Q: The target is an SRPBCC family protein from Glutamicibacter.

Target sequence: MVDVSTSIVIDRPLSMVAGYTMNPLNAPAWYRNIRSVRRLDQNDFGVGSRTAFEARFLGRDLSYTYEVTSMLEDEELVMATAQSPFPMRTTYRFEAMGPTATRVQSAQ

Starting minibinder: MSASDIIYRAAELIARIMLEAGYPREDAFKVYLALTQFHDPDAPIDYTFRLRSGREIPFRITADAERQARRLRREFEEARREEAR

The predicted pose of the binder on its target:
């Protein structure tokens, strides 16, 4: 079993980075391997929201559904699989490094 | 070749190395996803792979990702054997 974590500083304000990253519909813009993303509910995005992802991995199609298990504005998003060929979990955390710089930490 | 292409080539190579070392698809995909996010050429990403043993392997994608991935092969193979007992 391997866990992976990342840390990166983005030269953008906290609310911009967190707002963009926490919207799963933006994932295809920064994950080239994600072909489509679709919200599965009509309510405001928050804890319990489900999003369907279709990705390509090593030449094969992969479909999974994430559910938001934690969401704190400008601070944290945690998603875990609701339906998937294998269990997955993604954590994002955000921290201002100044008025125009944001640290993003992720774990899978 | 763009910085994005370098990142995606490295991520695919590392995922294949993990599968060849005996890791399940879920671990390889987990690593692949982490390596392919936030690909900004002006903001390099530091990755940390944490193995079951507790050993941590720092990693950063460079232009010579293939050489880096080959060096990682030994680390993943050794860790896989340790996890198997």
């Amino acid at each position: 079993m391997v866990d992976v974590s990342t840390s990166i500083v983005i030269d953008r304000p906290l609310s911009m980075v967190a707002g963009y990253t926490m919207n799963p519909l933006n994932a295809p813009a920064w994950y080239r391997n994600i072909r489509s993303v679709r919200r599965l509910d009509q309510n405001d995005f928050g804890v319990g929201s489900r999003t369907a992802f279709e990705a390509r991995f090593l030449g094969r199609d992969l479909s999974y559904t994430y559910e938001v298990t934690s969401m704190l504005e400008d601070e944290e998003l945690v998603m875990a699989t609701a339906q998937s060929p294998f269990p997955m979990r993604t954590t994002y955390r955000f921290e201002a490094m100044g008025p125009t710089a944001t640290r993003v930490q992720s774990a899978q | 070749m763009s910085a994005s292409d370098i990142i995606y080539r490295a991520a695919e190579l590392i995922a294949r190395i993990m599968l060849e070392a005996g890791y399940p698809r879920e671990d390889a995909f987990k690593v692949y996803l982490a390596l392919t996010q936030f690909h900004d050429p002006d903001a390099p990403i530091d990755y940390t792979f944490r193995l079951r043993s507790g050993r941590e392997i720092p990693f950063r994608i460079t232009a010579d990702a293939e050489r880096q991935a080959r060096r990682l092969r030994r680390e993943f193979e050794e860790a896989r054997r340790e996890e198997a007992r």

All structures and outcomes here are computed predictions, not experimental measurements.

The binder's Phe29 rests against target Phe57, Leu62, Tyr64, Phe86 and Met88. Does methionine in its place enhance predicted affinity?

A: No, it is comparable, so the starting design remains the parent, the best design so far. Methionine keeps target Phe57, Leu62 and Phe86, apparently covering enough of this hydrophobic patch.

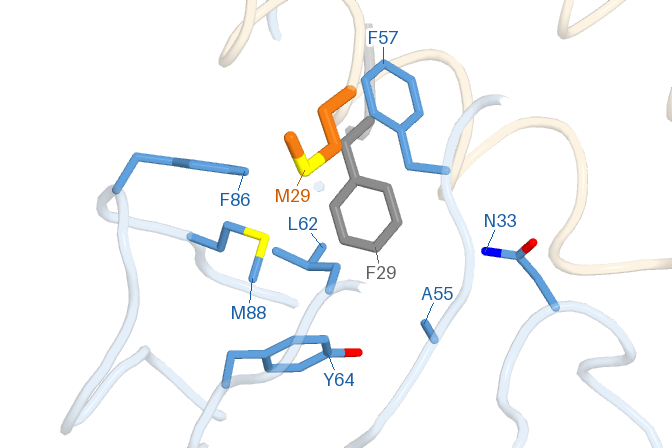
Methionine (orange) in place of Phe29 (gray), with target residues including Phe57, Leu62 and Phe86 in blue. Dashes in these pictures mark polar contacts in a single prediction; the text counts only contacts that most of the models share.

Q: Binder Tyr32 touches target Asn33 and Phe57, and Ile45 touches target Thr6 and Ile8. Would phenylalanine in place of Tyr32, with glycine in place of Ile45, loosen the modelled grip?

A: No, it stays about the same. Phenylalanine keeps both partners, while glycine only grazes target Ser7 and Ile8. Neither the hydroxyl nor the isoleucine side chain seems essential.

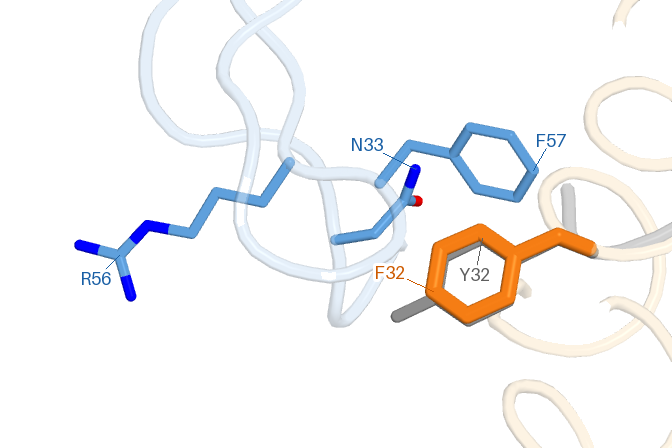
Phenylalanine in place of Tyr32, beside target Asn33, Arg56 and Phe57.

Q: Arg50, on the binder's strand, pairs backbones with target Asp3. Does phenylalanine in its place weaken or strengthen the predicted association?

A: Neither. The ring adds contact with target Asp3, and the pairing survives, probably because it depends little on the side chain.

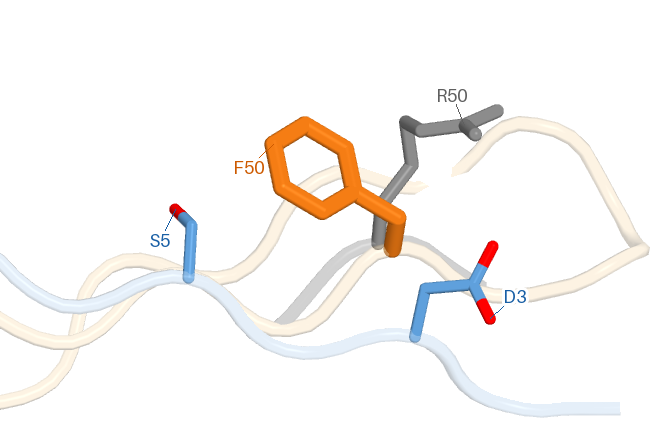
Phenylalanine in place of Arg50, near target Asp3 and Ser5.

Q: Does threonine in place of Ile45, the binder loop residue against target Thr6 and Ile8, enhance computed affinity?

A: No, it is comparable. Threonine has no lasting contact, and binder Asp46 loses its backbone bond to target Ser7. Binder Pro44 now meets target Ile8, which may compensate.

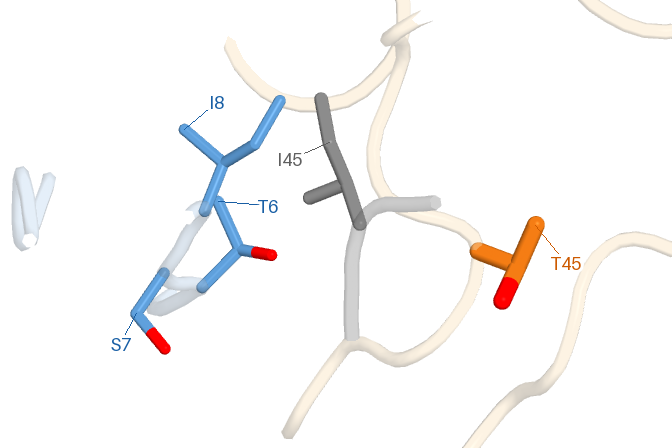
Threonine in place of Ile45, with target Thr6, Ser7 and Ile8.

Q: Leu33, in the binder's second helix, lies against target Tyr31. Would a variant with arginine in its place lose grip?

A: No, its predicted grip tightens, and it becomes the parent. Arginine keeps that contact and adds hydrogen bonds to target Tyr66, Thr90 and Gln108. Its long stem probably stands in for leucine while its tip reaches polar groups that leucine cannot bond with.

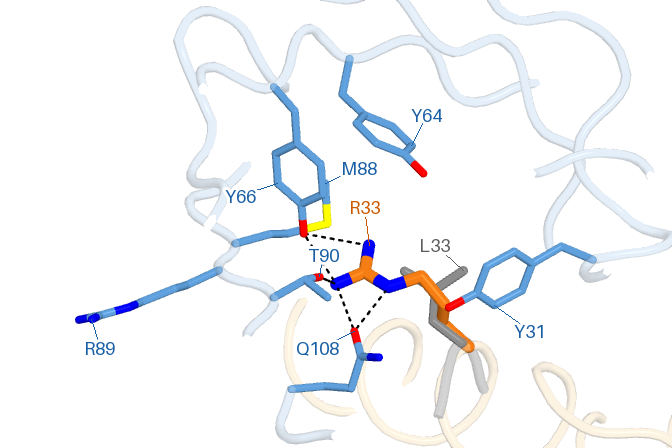
Arginine in place of Leu33, among target Tyr31, Tyr66, Thr90 and Gln108.

Q: Binder Phe29 occupies the hydrophobic patch, and Asp46's backbone bonds to target Thr6. Does leucine in place of Phe29, with serine in place of Asp46, weaken or strengthen the association?

A: It weakens it in the model. Serine pairs backbones with target Ser7, but leucine retains only target Phe57 and Phe86, and the binder's first helix sheds contacts. Poorer coverage of the patch may be responsible, though neither mutation is tested alone.

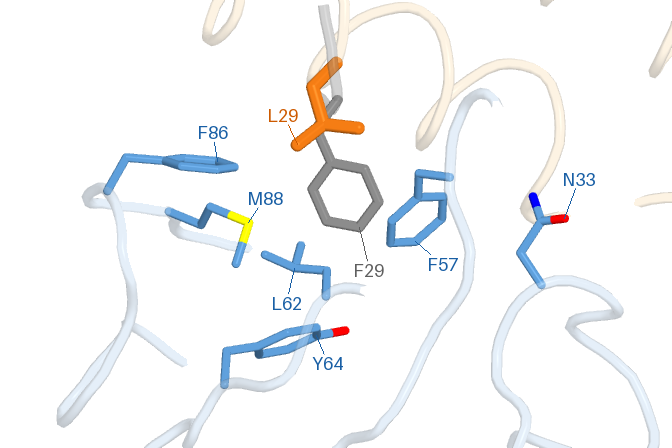
Leucine in place of Phe29, facing target Phe57, Leu62, Tyr64, Phe86 and Met88.

Q: Binder Arg33 bonds to target Tyr66, Thr90 and Gln108. Does glutamine in its place enhance affinity over the parent?

A: No, predicted affinity is diminished. Glutamine still touches target Tyr31 and bonds to target Asn33, but arginine's hydrogen bonds are gone. Polarity without the reach seems insufficient.

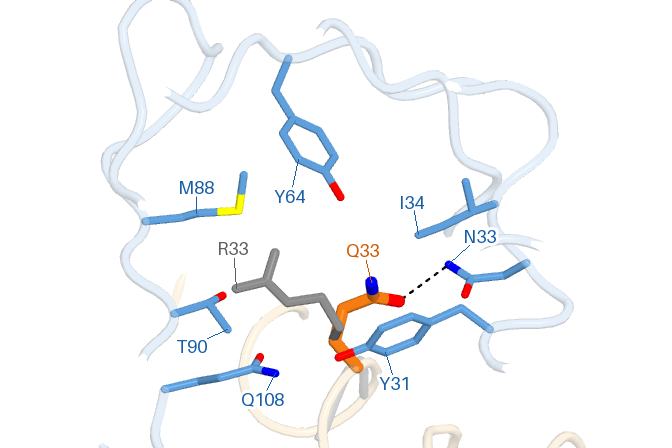
Glutamine in place of Arg33, with target Tyr31, Asn33, Thr90 and Gln108.

Q: Lys30, in the same binder helix, forms a salt bridge with target Asp3, bonds to target Val2's backbone and touches target Gln108. Would glutamate in its place cost grip?

A: Yes, the modelled grip loosens. Glutamate trades those contacts for one with target Met88. It cannot donate lysine's hydrogen bond, and target Asp3 probably repels its negative charge.

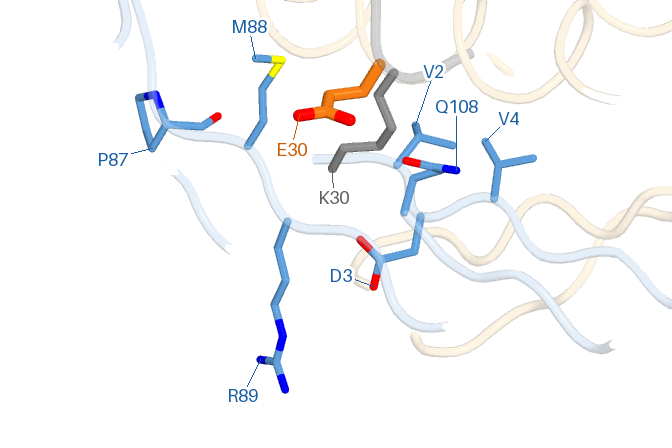
Glutamate in place of Lys30, near target Val2, Asp3, Met88 and Gln108.

Q: Binder loop residue Arg52 pairs backbones with target Met1. Does lysine in its place weaken or strengthen the computed association?

A: Neither. Lysine keeps the bond and also leans on target Met1. With charge and pairing preserved, little seems to change.

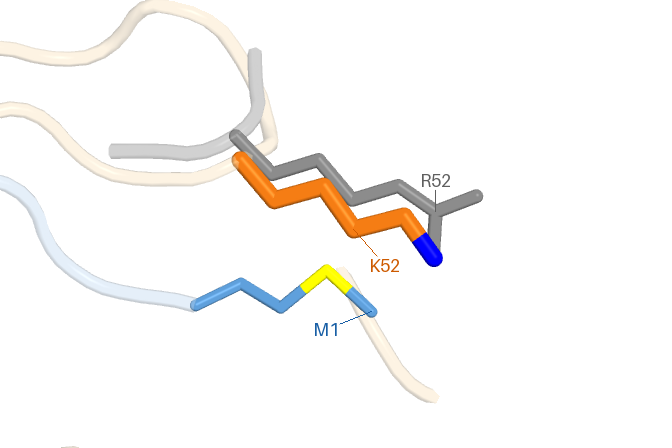
Lysine in place of Arg52, beside target Met1.

Q: Gln37, in a binder loop, hydrogen-bonds to target Tyr31 and Ser106. Does isoleucine in its place enhance affinity?

A: No, expected affinity falls. Isoleucine nestles against target Trp30, Tyr31 and Tyr92, but this nonpolar contact apparently fails to repay the lost hydrogen bonds.

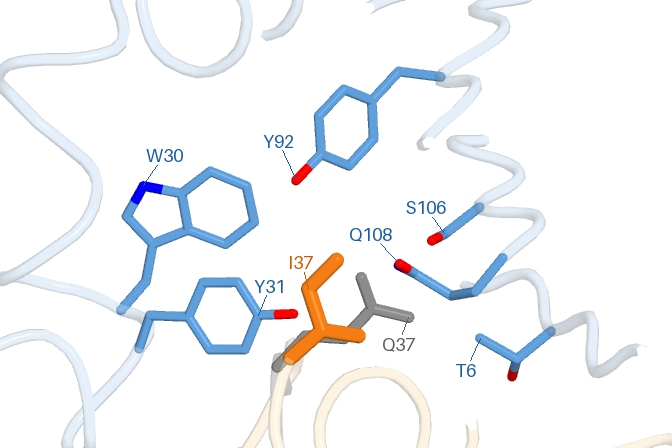
Isoleucine in place of Gln37, among target Trp30, Tyr31, Tyr92 and Ser106.

Q: Arg25, in the binder's second helix, only brushes target Phe57, Leu62 and Phe86. Would leucine in its place loosen the grip?

A: No, the predicted grip is much the same. Leucine settles against target Phe57, Arg60 and Phe86; the contacts do not explain why this brings no gain.

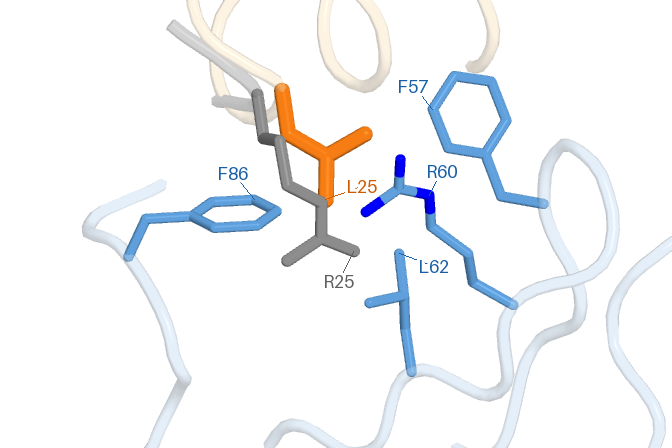
Leucine in place of Arg25, with target Phe57, Arg60, Leu62 and Phe86.

Q: Leu19, in the binder's first helix, grazes target Leu58, and Tyr47, on its strand, touches target Val4 and Thr6. Does asparagine in place of Leu19, with phenylalanine in place of Tyr47, weaken or strengthen the association?

A: It is predicted to weaken it. Asparagine makes no stable contact, and phenylalanine keeps only target Thr6. The first helix loses interactions with target Arg32 and Leu58, so it may shift, but either mutation could be responsible.

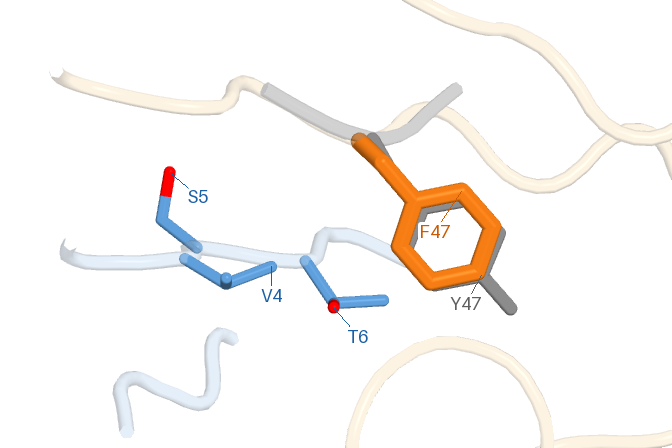
Phenylalanine in place of Tyr47, alongside target Val4, Ser5 and Thr6.

Q: Thr36, ending the binder's second helix, scarcely reaches target Trp30, Tyr31 and Asn33. Does serine in its place enhance affinity?

A: Yes, predicted affinity is enhanced, and this variant becomes the parent. Serine touches target Asn33 and pairs backbones with target Arg32. Binder Phe38 gains a backbone bond to target Trp30, and binder Arg33 a bond to target Tyr64. Removing threonine's methyl group may let the backbones draw closer.

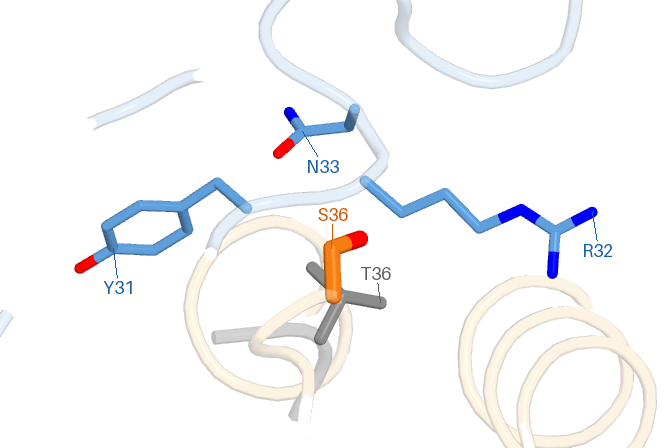
Serine in place of Thr36, beside target Tyr31, Arg32 and Asn33.

Q: Leu51, on the binder's strand, lightly touches target Met1 and Val2. Would phenylalanine in its place cost grip?

A: No, the computed grip holds steady. The ring rests on target Val2, perhaps too small an addition to matter.

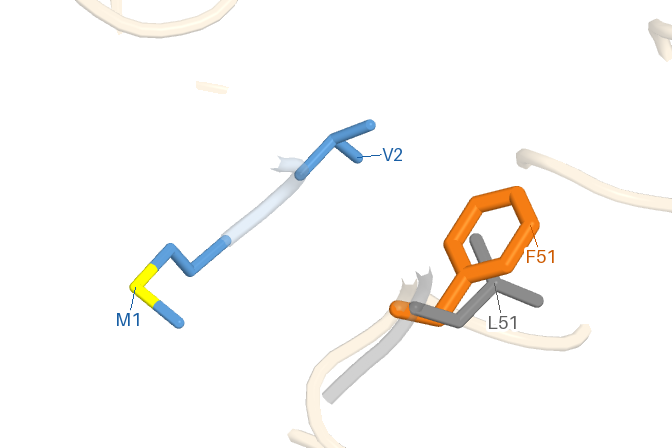
Phenylalanine in place of Leu51, near target Met1 and Val2.

Q: Ala28, in the binder's second helix, just skims target Phe57. Does tyrosine in its place weaken or strengthen the association?

A: It weakens the modelled association. Tyrosine meets target Phe57 and Leu58, but binder Phe29 loses target Tyr64 and binder Gln37 loses target Trp30. The bulky ring may nudge the helix out of position.

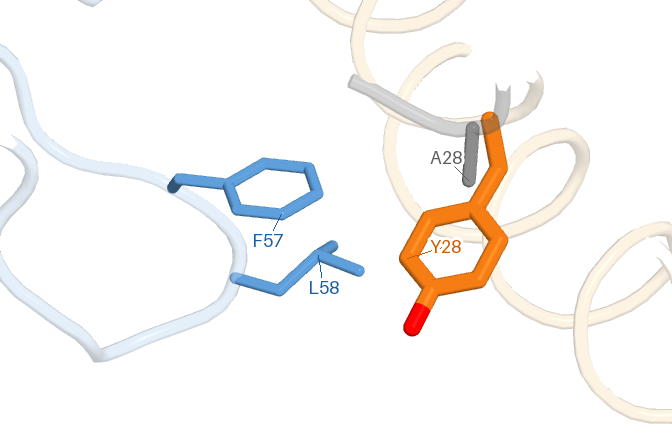
Tyrosine in place of Ala28, with target Phe57 and Leu58.

Q: Leu13, in the binder's first helix, has no consistent target contact, while Glu26, in its second, touches target Phe86. Does arginine in place of Leu13, with glutamine in place of Glu26, enhance affinity?

A: Yes, computed affinity rises, and both mutations enter the parent. Arginine also lacks a steady partner, and glutamine still touches target Phe86. Small gains and losses elsewhere do not explain the result, and neither mutation can be credited alone.

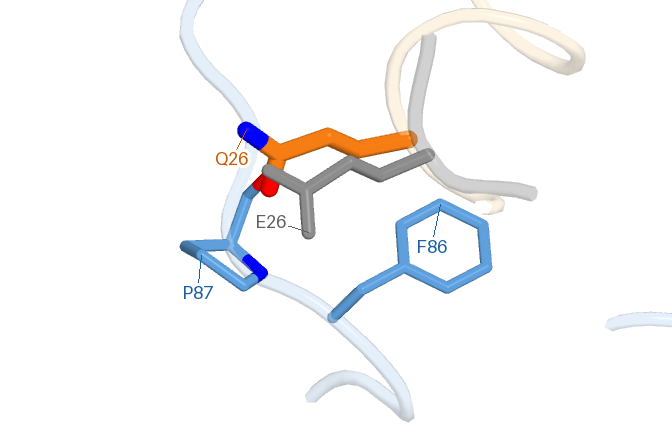
Glutamine in place of Glu26, beside target Phe86 and Pro87.

Q: In this parent, Lys30 still engages target Val2, Asp3 and Gln108. Would glutamate in its place loosen the grip here?

A: Yes, the predicted grip loosens greatly. Glutamate touches target Gln108 but loses the salt bridge and the backbone hydrogen bond, again suggesting that a negative charge is poorly suited beside target Asp3.

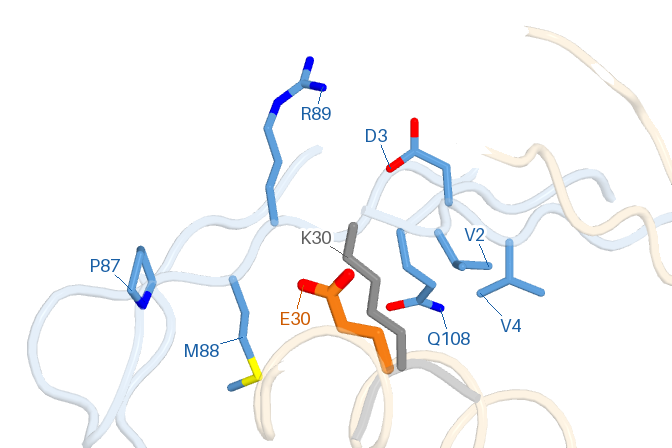
Glutamate in place of Lys30, with target Val2, Asp3 and Gln108.

Q: Which design is best overall?

A: It carries arginine in place of Leu13, glutamine in place of Glu26, arginine in place of Leu33 and serine in place of Thr36. It is predicted to bind far better than the start, with a confidently modelled interface.

Its sequence: MSASDIIYRAAERIARIMLEAGYPRQDAFKVYRALSQFHDPDAPIDYTFRLRSGREIPFRITADAERQARRLRREFEEARREEAR

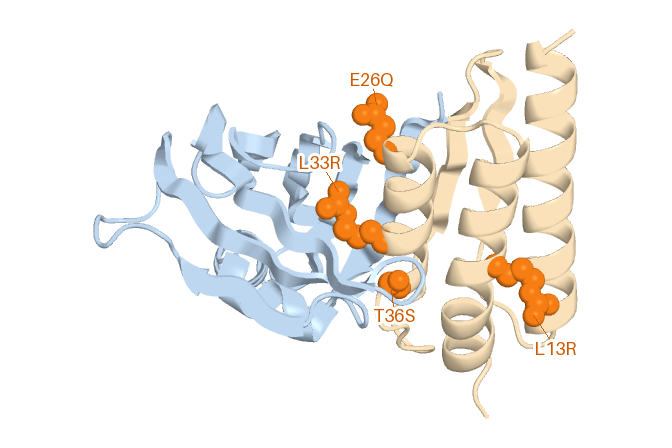
The whole final complex, with the target pale blue, the binder pale orange and side chains that differ from the start as orange spheres.

Q: What does this target want from a binder?

A: The predictions favor an interface built around the binder's second helix. Position 33 suits arginine, long enough to bond with target Tyr64, Tyr66, Thr90 and Gln108. Position 30 suits a positive lysine beside target Asp3. Position 29 takes a large hydrophobic side chain, phenylalanine or, in the starting design, methionine, against the patch around target Phe57 and Phe86. A small serine at 36 and a polar glutamine at 37 are preferred, and binder Arg13 and Gln26 are favored as a pair.

Binder residues 46 to 52 pair with the target's first strand largely through backbone bonds, and several substitutions there make little predicted difference. The binder's first helix adds contacts with target Arg32 and Leu58.

The predictions argue most against glutamate at binder position 30, and also against glutamine at 33, isoleucine at 37 and a bulky tyrosine at 28. Leucine at 29 with serine at 46, and asparagine at 19 with phenylalanine at 47, are disfavored as pairs. Extra nonpolar contact alone brings no predicted gain, whereas both single mutations that help add hydrogen bonds.